Interviewer: The surface this nanobody covers is a patch of helices and adjoining loops on an XRE family transcriptional regulator.

The target sequence is MKTAIDERILSLPRYLKKNGKIKRIQEFYDEVGISKQRFNKIKKQDISDINAHFTVEQIHKIGKAYDIDFNWIFGRADAEIKTKSKQ

The starting nanobody is QVQLQESGGGSVQAGGSLTLSCAASGYGYILVVMGWFRQAPGKENEGVAAIFTLIGKTTYADSVKGRFTISRDNAKDTVYLRMNSLKPEDTAIYYCASLSSDIETGMFSVYWGQGTQVTVSS

Computed backbone of the complex, before any changes:
């Protein structure tokens, strides 16, 4: 089952391309050590009843390769949750 | 399931120092990234610092660079936030957070501590 964390990481290649950090999505796959096929499996996992997630090594390669604000992965989702918990 | 317990908060005068600790406990997880967030009254939650547990890379908010240091005890599931040259605007509830991976499924989840108050008076 795909989580909010999976969705945020799945959106990362588009974000990096839009912000000029990569020119082609294949650069992300190569740098992180994930095939396009595996990436799409994670993206579409709800269809096949197969749990597919990024690995710990892949997360660390993202952190090593790209100078992104990992508060975006943590804080955006949790900030919204904390704000909405007032409701 | 991961539980996070912060400690080390308190009151200090501007220019002072504090060190926060966050101990993770539970079972069946790998800690992937640990970090500190803070929320002042009437403000949004903001990230302060994070560390990638296996490679040791750290990140900081611009507002705390050079003043705060995040570190991890390699032998323990504990991270520290050393806060130097504290300013009144650092006053907030500080929350520990963990991005953790389930050992059996590989599913990532974010866990939060209950928070510890830091008050900096002029």
């Amino acid at each position: 089952m795909k989580t909010a964390i999976d969705e945020r990481i799945l959106s990362l290649p588009r974000y990096l391309k839009k912000n000029g950090k990569i020119k082609r999505i294949q650069e992300f796959y190569d740098e992180v050590g994930i095939s396009k096929q595996r990436f799409n499996k994670i993206k579409k996992q709800d269809i096949s009843d197969i749990n597919a997630h990024f690995t710990v090594e892949q997360i660390h390669k993202i952190g090593k390769a790209y100078d992104i604000d990992f508060n975006w992965i943590f804080g955006r989702a949790d900030a919204e949750i904390k704000t909405k918990s007032k409701q | 399931q991961v539980q996070l317990q912060e400690s080390g908060g308190g009151s200090v005068q501007a220019g002072g120092s504090l060190t926060l600790s966050c101990a993770a406990s539970g079972y069946g997880y790998i800690l992937v990234v640990m970090g500190w967030f803070r929320q002042a009254p009437g403000k949004e939650n903001e990230g302060v610092a994070a560390i990638f547990t296996l490679i040791g890379k750290t990140t900081y908010a611009d507002s705390v660079k050079g003043r705060f240091t995040i570190s991890r005890d390699n032998a323990k599931d504990t991270v520290y936030l050393r806060m130097n040259s504290l300013k009144p605007e650092d006053t907030a509830i500080y929350y520990c957070a963990s991005l953790s991976s389930d050992i059996e499924t590989g599913m990532f989840s974010v866990y939060w501590g209950q928070g510890t108050q830091v008050t900096v008076s002029s």

How should we read the mutants?

Designer: All structures and binding effects are predictions, since none of these nanobodies has been made or assayed. Numbering runs sequentially along each chain, with no antibody scheme. Replacements are always in the nanobody, and the residues they touch are the target's.

Interviewer: In CDR2, Phe52 rests on target His60 and Gly63, and Leu54 on His60. What comes of phenylalanine 52 to tryptophan with leucine 54 to lysine?

Designer: The pair is computed to be favorable and gives us our working design. Trp52 adds target Ile59, while Lys54 keeps His60 and forms a salt bridge with Glu57. The broader ring, the complementary charge or both may help.

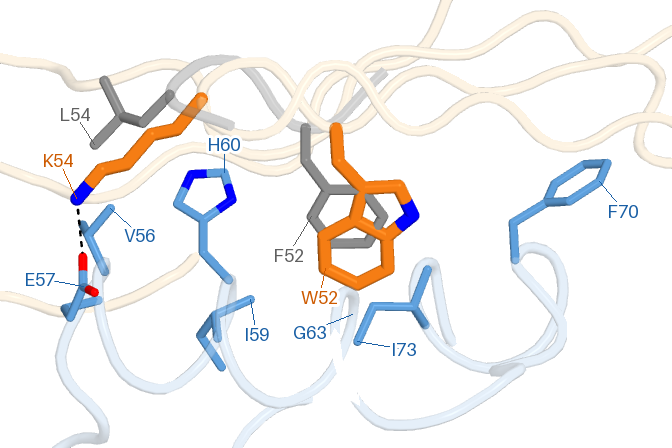
Phenylalanine 52 to tryptophan and leucine 54 to lysine, with old side chains gray, new ones orange, and target residues including Glu57, Ile59 and His60 blue. In every panel, a dashed line is a polar contact in that particular model; the description keeps to bonds found in a majority of the models.

Interviewer: Gly35 grazes target Phe74, and Thr53 grazes His60. What about glycine 35 to histidine with threonine 53 to valine?

Designer: That is a far poorer predicted binder, with no reliable placement on the target. Histidine may not fit where glycine sits, but there are no contacts to confirm it.

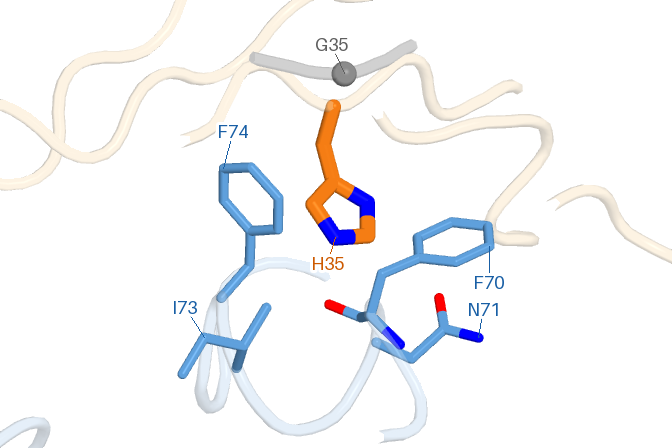
Glycine 35 to histidine, overlaid on the earlier pose near target Phe70 and Phe74.

Interviewer: And valine 33 to leucine with methionine 107 to proline? The valine, in CDR1, meets target Phe74; the methionine, in CDR3, meets Thr3 and His53.

Designer: They are predicted to strengthen binding, and both carry forward. Each keeps its partners. Nanobody Glu104 gains a backbone hydrogen bond with target Val56, though some packing on target His60 and Phe54 goes. Leucine may fit Phe74 better, and proline may steady the loop.

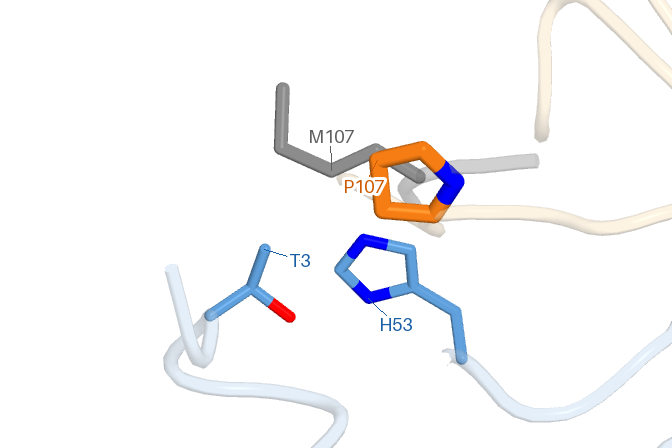
Methionine 107 to proline beside target Thr3 and His53.

Interviewer: Take alanine 50 to valine, serine 98 to valine, leucine 99 to valine and threonine 105 to alanine. Ala50 contacts target Phe70, Leu99 contacts Ile5 and Ile73, and the others only skim the surface.

Designer: The set is computed to be unfavorable. Val50 and Val99 both reach target Phe74, but Val99 gives up the two isoleucines, suggesting that leucine's length is useful.

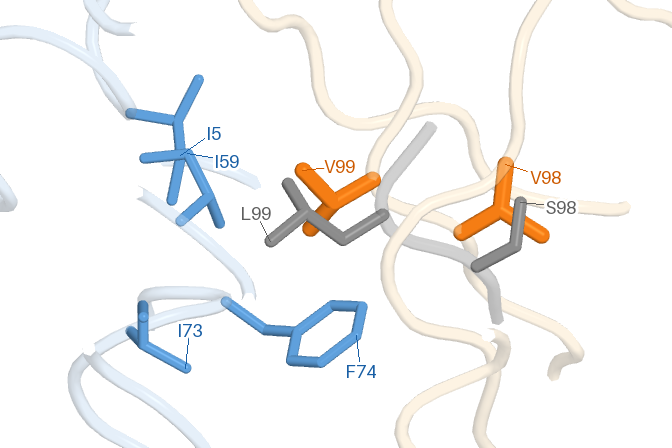
Leucine 99 to valine and serine 98 to valine near target Ile5, Ile73 and Phe74.

Interviewer: What of leucine 31 to isoleucine, valine 32 to glycine, leucine 33 to glutamine and glycine 106 to isoleucine? Val32 covers target Val56, Ile59 and His60, and Leu33 meets Phe74; the others make little contact.

Designer: They are predicted to weaken binding greatly, and the complex becomes uncertain. Stripping hydrophobic side chains from positions 32 and 33 is a plausible cause.

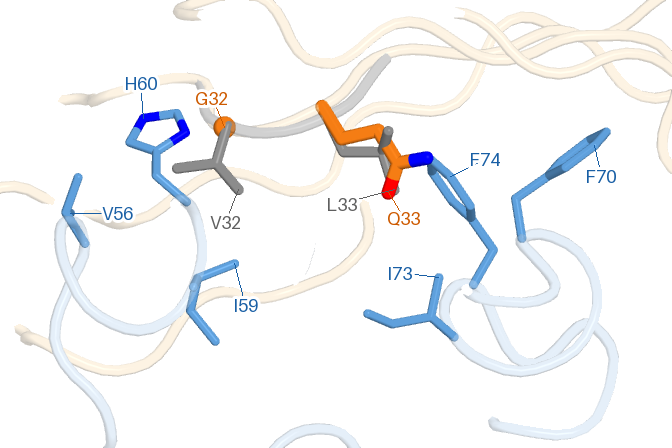
Valine 32 to glycine and leucine 33 to glutamine, overlaid on the earlier pose near target Val56, Ile59 and Phe74.

Interviewer: Ala50 lies against target Phe70, and Trp52 against Ile59 and Gly63. How about alanine 50 to glycine with tryptophan 52 to alanine?

Designer: This is a much poorer predicted binder, lacking a trustworthy docked arrangement. Both replacements remove nonpolar bulk, which probably leaves that patch poorly covered.

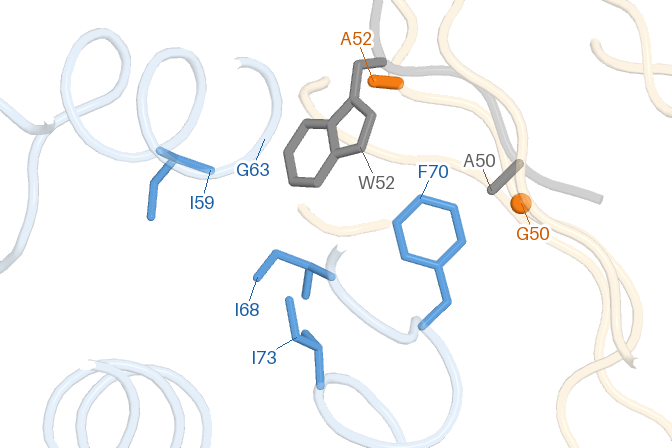
Tryptophan 52 to alanine and alanine 50 to glycine near target Ile59, Gly63 and Phe70.

Interviewer: Lys57 hydrogen-bonds to the backbone of target Gly63 and Tyr66 and pairs with Asp67; Ser109 brushes Ile5. What follows from lysine 57 to tyrosine with serine 109 to proline?

Designer: The pair is computed to be strongly unfavorable. Tyr57 hydrogen-bonds to Asp67, but the salt bridge and backbone bonds disappear, and Pro109 has no stable partner. A flexible, positive side chain seems to suit this target loop, although proline could also distort CDR3.

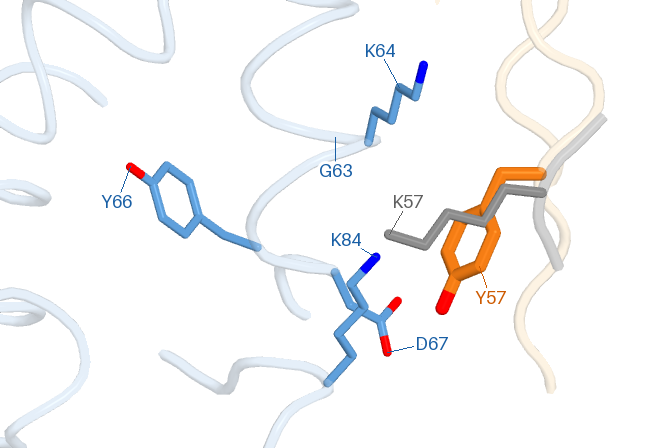
Lysine 57 to tyrosine beside target Gly63, Tyr66 and Asp67.

Interviewer: And leucine 33 to valine, against target Phe74, with serine 101 to proline, where there is no lasting contact?

Designer: That mutant is a poorer predicted binder. Val33 keeps Phe74 and Pro101 reaches Val56, but nanobody Phe37 loses target Asn71 and Pro107 loses Thr3. The shorter valine may change how the nanobody seats, as may the proline.

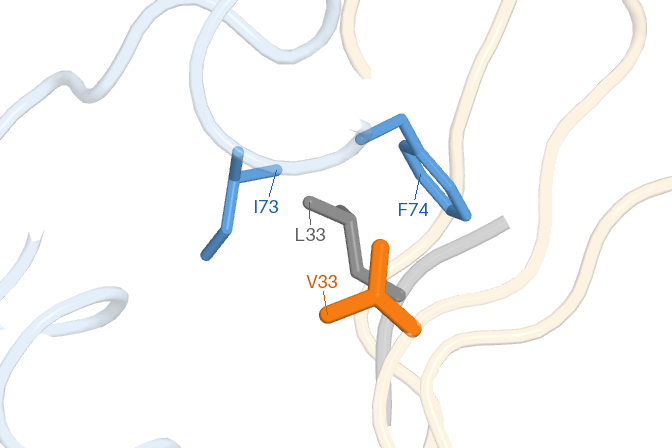
Leucine 33 to valine beside target Ile73 and Phe74.

Interviewer: Suppose leucine 33 to valine comes with alanine 97 to glycine, phenylalanine 108 to tyrosine and serine 109 to alanine. Leu33 and Ala97 touch target Phe74, Phe108 spans Ile5, Thr55, Val56 and Ile59, and Ser109 grazes Ile5.

Designer: Together they are predicted to weaken binding sharply. Tyr108 hydrogen-bonds to the backbone of target Phe54, Thr55 and Val56, while Gly97 nearly loses Phe74. The new bonds may not repay the cost of burying a hydroxyl and thinning the packing.

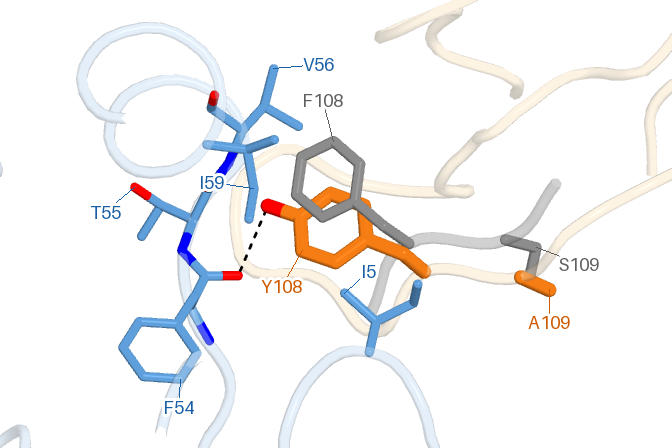
Phenylalanine 108 to tyrosine and serine 109 to alanine near target Ile5, Phe54, Thr55 and Val56.

Interviewer: What about alanine 97 to tyrosine, at target Phe74, with proline 107 to leucine, at Thr3 and His53?

Designer: They are computed to be highly unfavorable, and no dependable complex emerges. Tyrosine may crowd a space sized for alanine, or the loop may miss proline's rigidity.

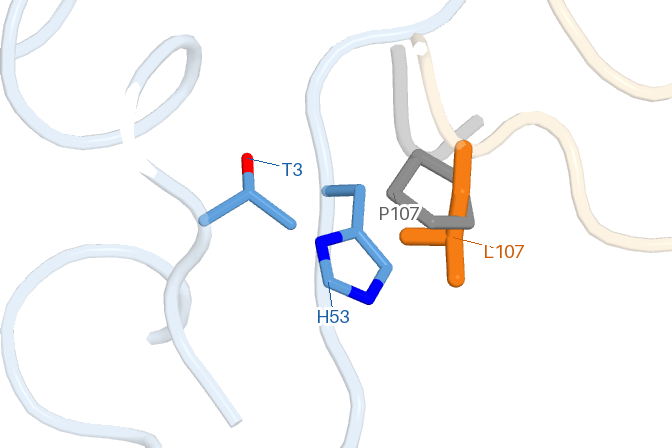
Proline 107 to leucine, overlaid on the earlier pose beside target Thr3 and His53.

Interviewer: Consider lysine 54 to leucine, isoleucine 55 to phenylalanine, lysine 57 to arginine and glycine 106 to tyrosine. Lys54 touches target His60, Ile55 touches Lys64, Lys57 holds Gly63, Tyr66 and Asp67, and Gly106 skims His53 and Phe54.

Designer: The result is a far poorer predicted binder. Phe55 adds Gly63, but Arg57 retains only its Gly63 bond. Tyr106 finds no steady partner, and nanobody Glu104 releases target Val56, so both loops may be disturbed.

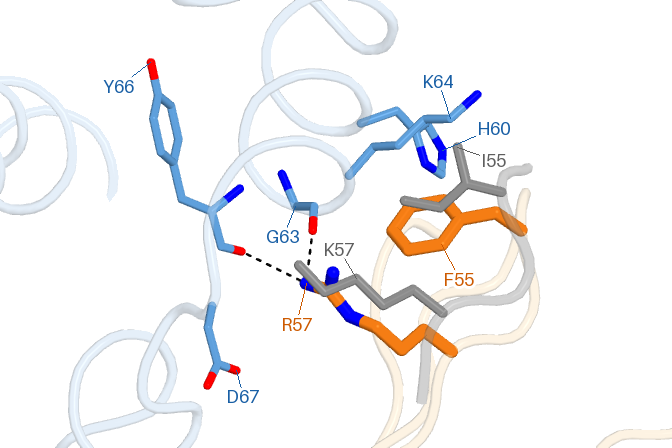
Lysine 57 to arginine and isoleucine 55 to phenylalanine near target Gly63, Lys64 and Asp67.

Interviewer: And just lysine 54 to leucine with lysine 57 to arginine, starting from those same contacts?

Designer: That is computed to be unfavorable too, though less so. Leu54 keeps His60, and Arg57 keeps the backbone bonds but touches Asp67 without a salt bridge. Lost charge pairing may explain this, with the replacements at 55 and 106 accounting between them for the previous mutant's extra penalty.

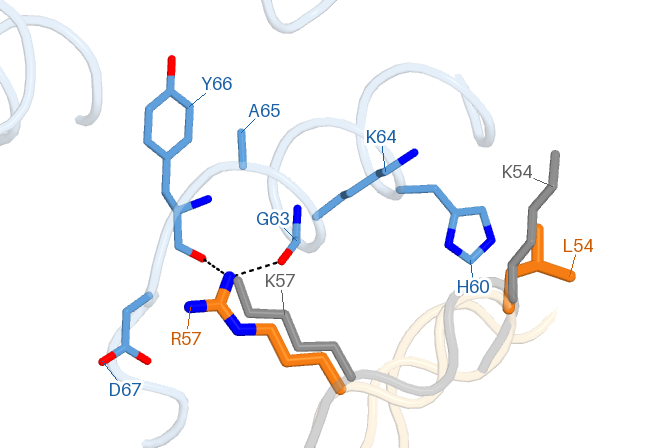
Lysine 57 to arginine and lysine 54 to leucine near target His60, Tyr66 and Asp67.

Interviewer: How do leucine 31 to asparagine, leucine 33 to methionine, serine 109 to alanine and valine 110 to glycine fare? Leu33 and Val110 press on target Phe74, Ser109 brushes Ile5, and Leu31 has no regular partner.

Designer: They are predicted to weaken binding. Met33 keeps Phe74, but Gly110 scarcely reaches it. That loss may outweigh a new backbone bond between nanobody Gly106 and target Phe54.

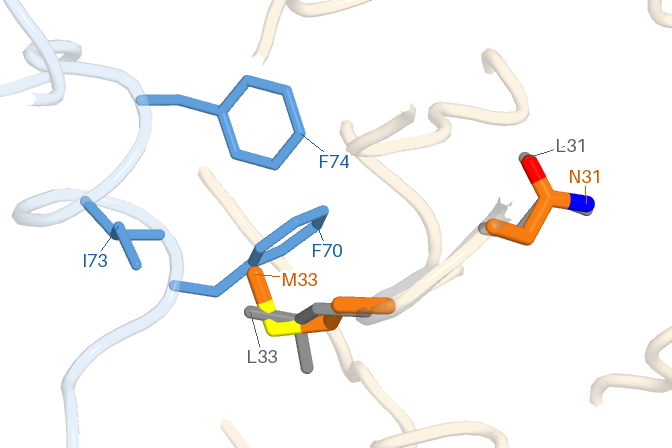
Leucine 33 to methionine and leucine 31 to asparagine, with target Phe70, Ile73 and Phe74.

Interviewer: What of leucine 31 to proline, methionine 34 to leucine, threonine 59 to lysine and isoleucine 103 to threonine? Thr59 rests on target Phe70; the others make glancing contact at most.

Designer: This is a better predicted binder and becomes the working design. Lys59 keeps Phe70 and takes over the Asp67 salt bridge from nanobody Lys57, while Trp52 trades target Ile59 for Ile68. Lysine plausibly suits the spot, with a hydrocarbon stem for the ring and a charged tip for the acid, but its contribution is not isolated.

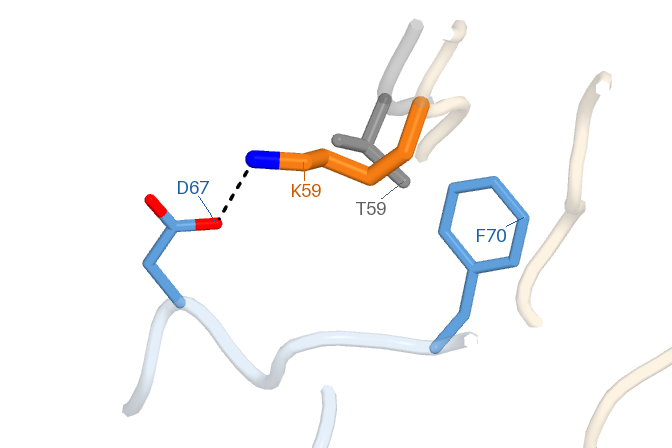
Threonine 59 to lysine beside target Asp67 and Phe70.

Interviewer: And serine 98 to leucine with phenylalanine 108 to methionine? Ser98 grazes target Phe74, and Phe108 still covers Ile5, Thr55, Val56 and Ile59.

Designer: The pair is computed to be unfavorable. Met108 gains a backbone hydrogen bond to Thr3 but loses Thr55, and nanobody Leu99 loses target Ile73 and Phe74. The rigid ring may support neighboring packing, or Leu98 may disturb it.

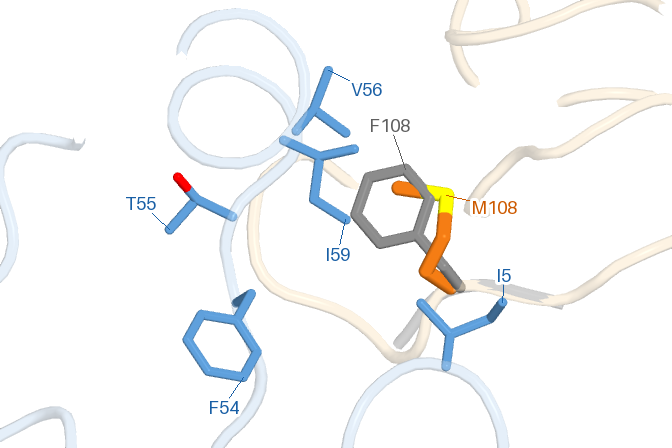
Phenylalanine 108 to methionine among target Ile5, Thr55, Val56 and Ile59.

Interviewer: Val32 now contacts target Ile59 and His60, while Gly106 skims His53 and Phe54. What about valine 32 to isoleucine with glycine 106 to leucine?

Designer: They are predicted to weaken binding greatly. Ile32 adds Val56 and Leu106 stays at the margin, so the contacts do not explain it. Perhaps CDR3 needs a backbone shape that glycine adopts more easily.

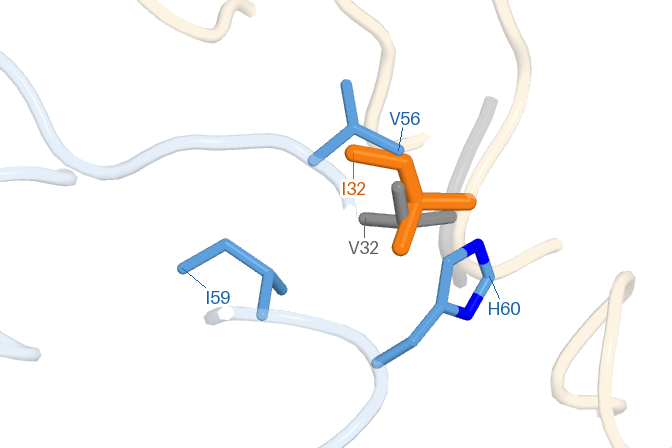
Valine 32 to isoleucine beside target Val56, Ile59 and His60.

Interviewer: How about leucine 33 to isoleucine, at target Phe74, with glutamate 104 to aspartate, whose backbone bonds to Val56?

Designer: It is a poorer predicted binder. Asp104 keeps the bond and Ile33 adds Ile73, but nanobody Phe37 loses target Asn71 and Trp52 loses Ile68. As with valine, branching close to the backbone may fit position 33 less well.

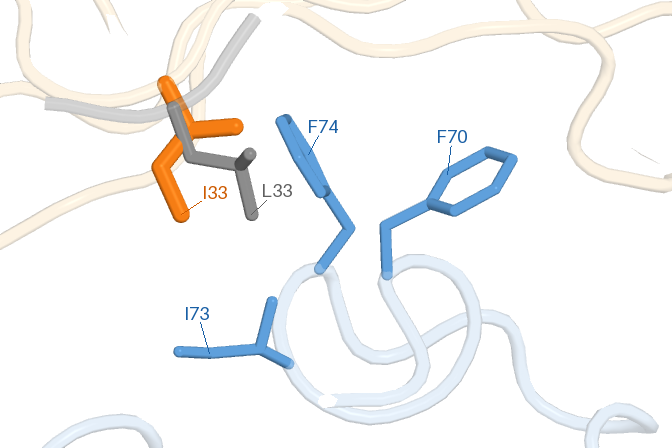
Leucine 33 to isoleucine near target Phe70, Ile73 and Phe74.

Interviewer: Which design comes out best overall?

Designer: The working design with Pro31, Leu33, Leu34, Trp52, Lys54, Lys59, Thr103 and Pro107. It is a far better predicted binder than the start, with a confidently modelled interface.

Its sequence is QVQLQESGGGSVQAGGSLTLSCAASGYGYIPVLLGWFRQAPGKENEGVAAIWTKIGKTKYADSVKGRFTISRDNAKDTVYLRMNSLKPEDTAIYYCASLSSDTETGPFSVYWGQGTQVTVSS

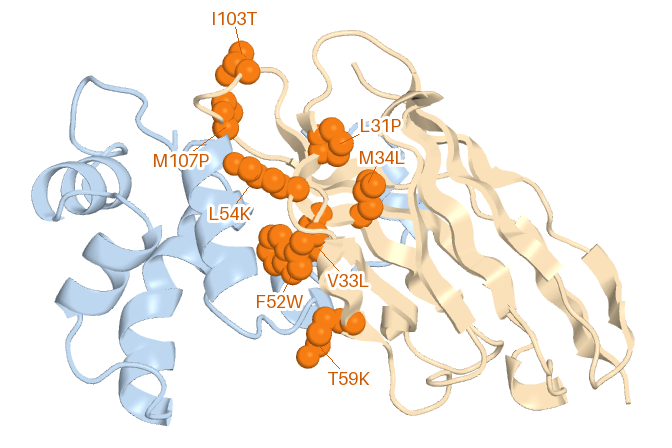
The whole final complex, with the target pale blue, the nanobody pale orange and side chains that differ from the start as orange spheres.

Interviewer: So what does this target want from a binder?

Designer: The predictions favor close hydrophobic packing around target Phe74, supplied by nanobody Leu33, Phe37, Ala97, Leu99, Val110 and Trp112. They favor aromatic rings nearby, with Phe108 over target Ile5, Val56 and Ile59, and Trp52 over Gly63 and Ile68. At the polar edge they favor lysines, with Lys57 bonding to the target backbone and Lys59 pairing with Asp67. In CDR3, they favor keeping Gly106, Pro107 and the backbone bond from position 104 to target Val56.

Because the replacements come in groups, preferences at single positions remain inferences. Still, the predictions argue against cutting nanobody positions 32, 50, 97 or 110 down to glycine, adding bulk at 35, 97 or 106, and exchanging Leu33, Lys57 or Phe108 even for close relatives.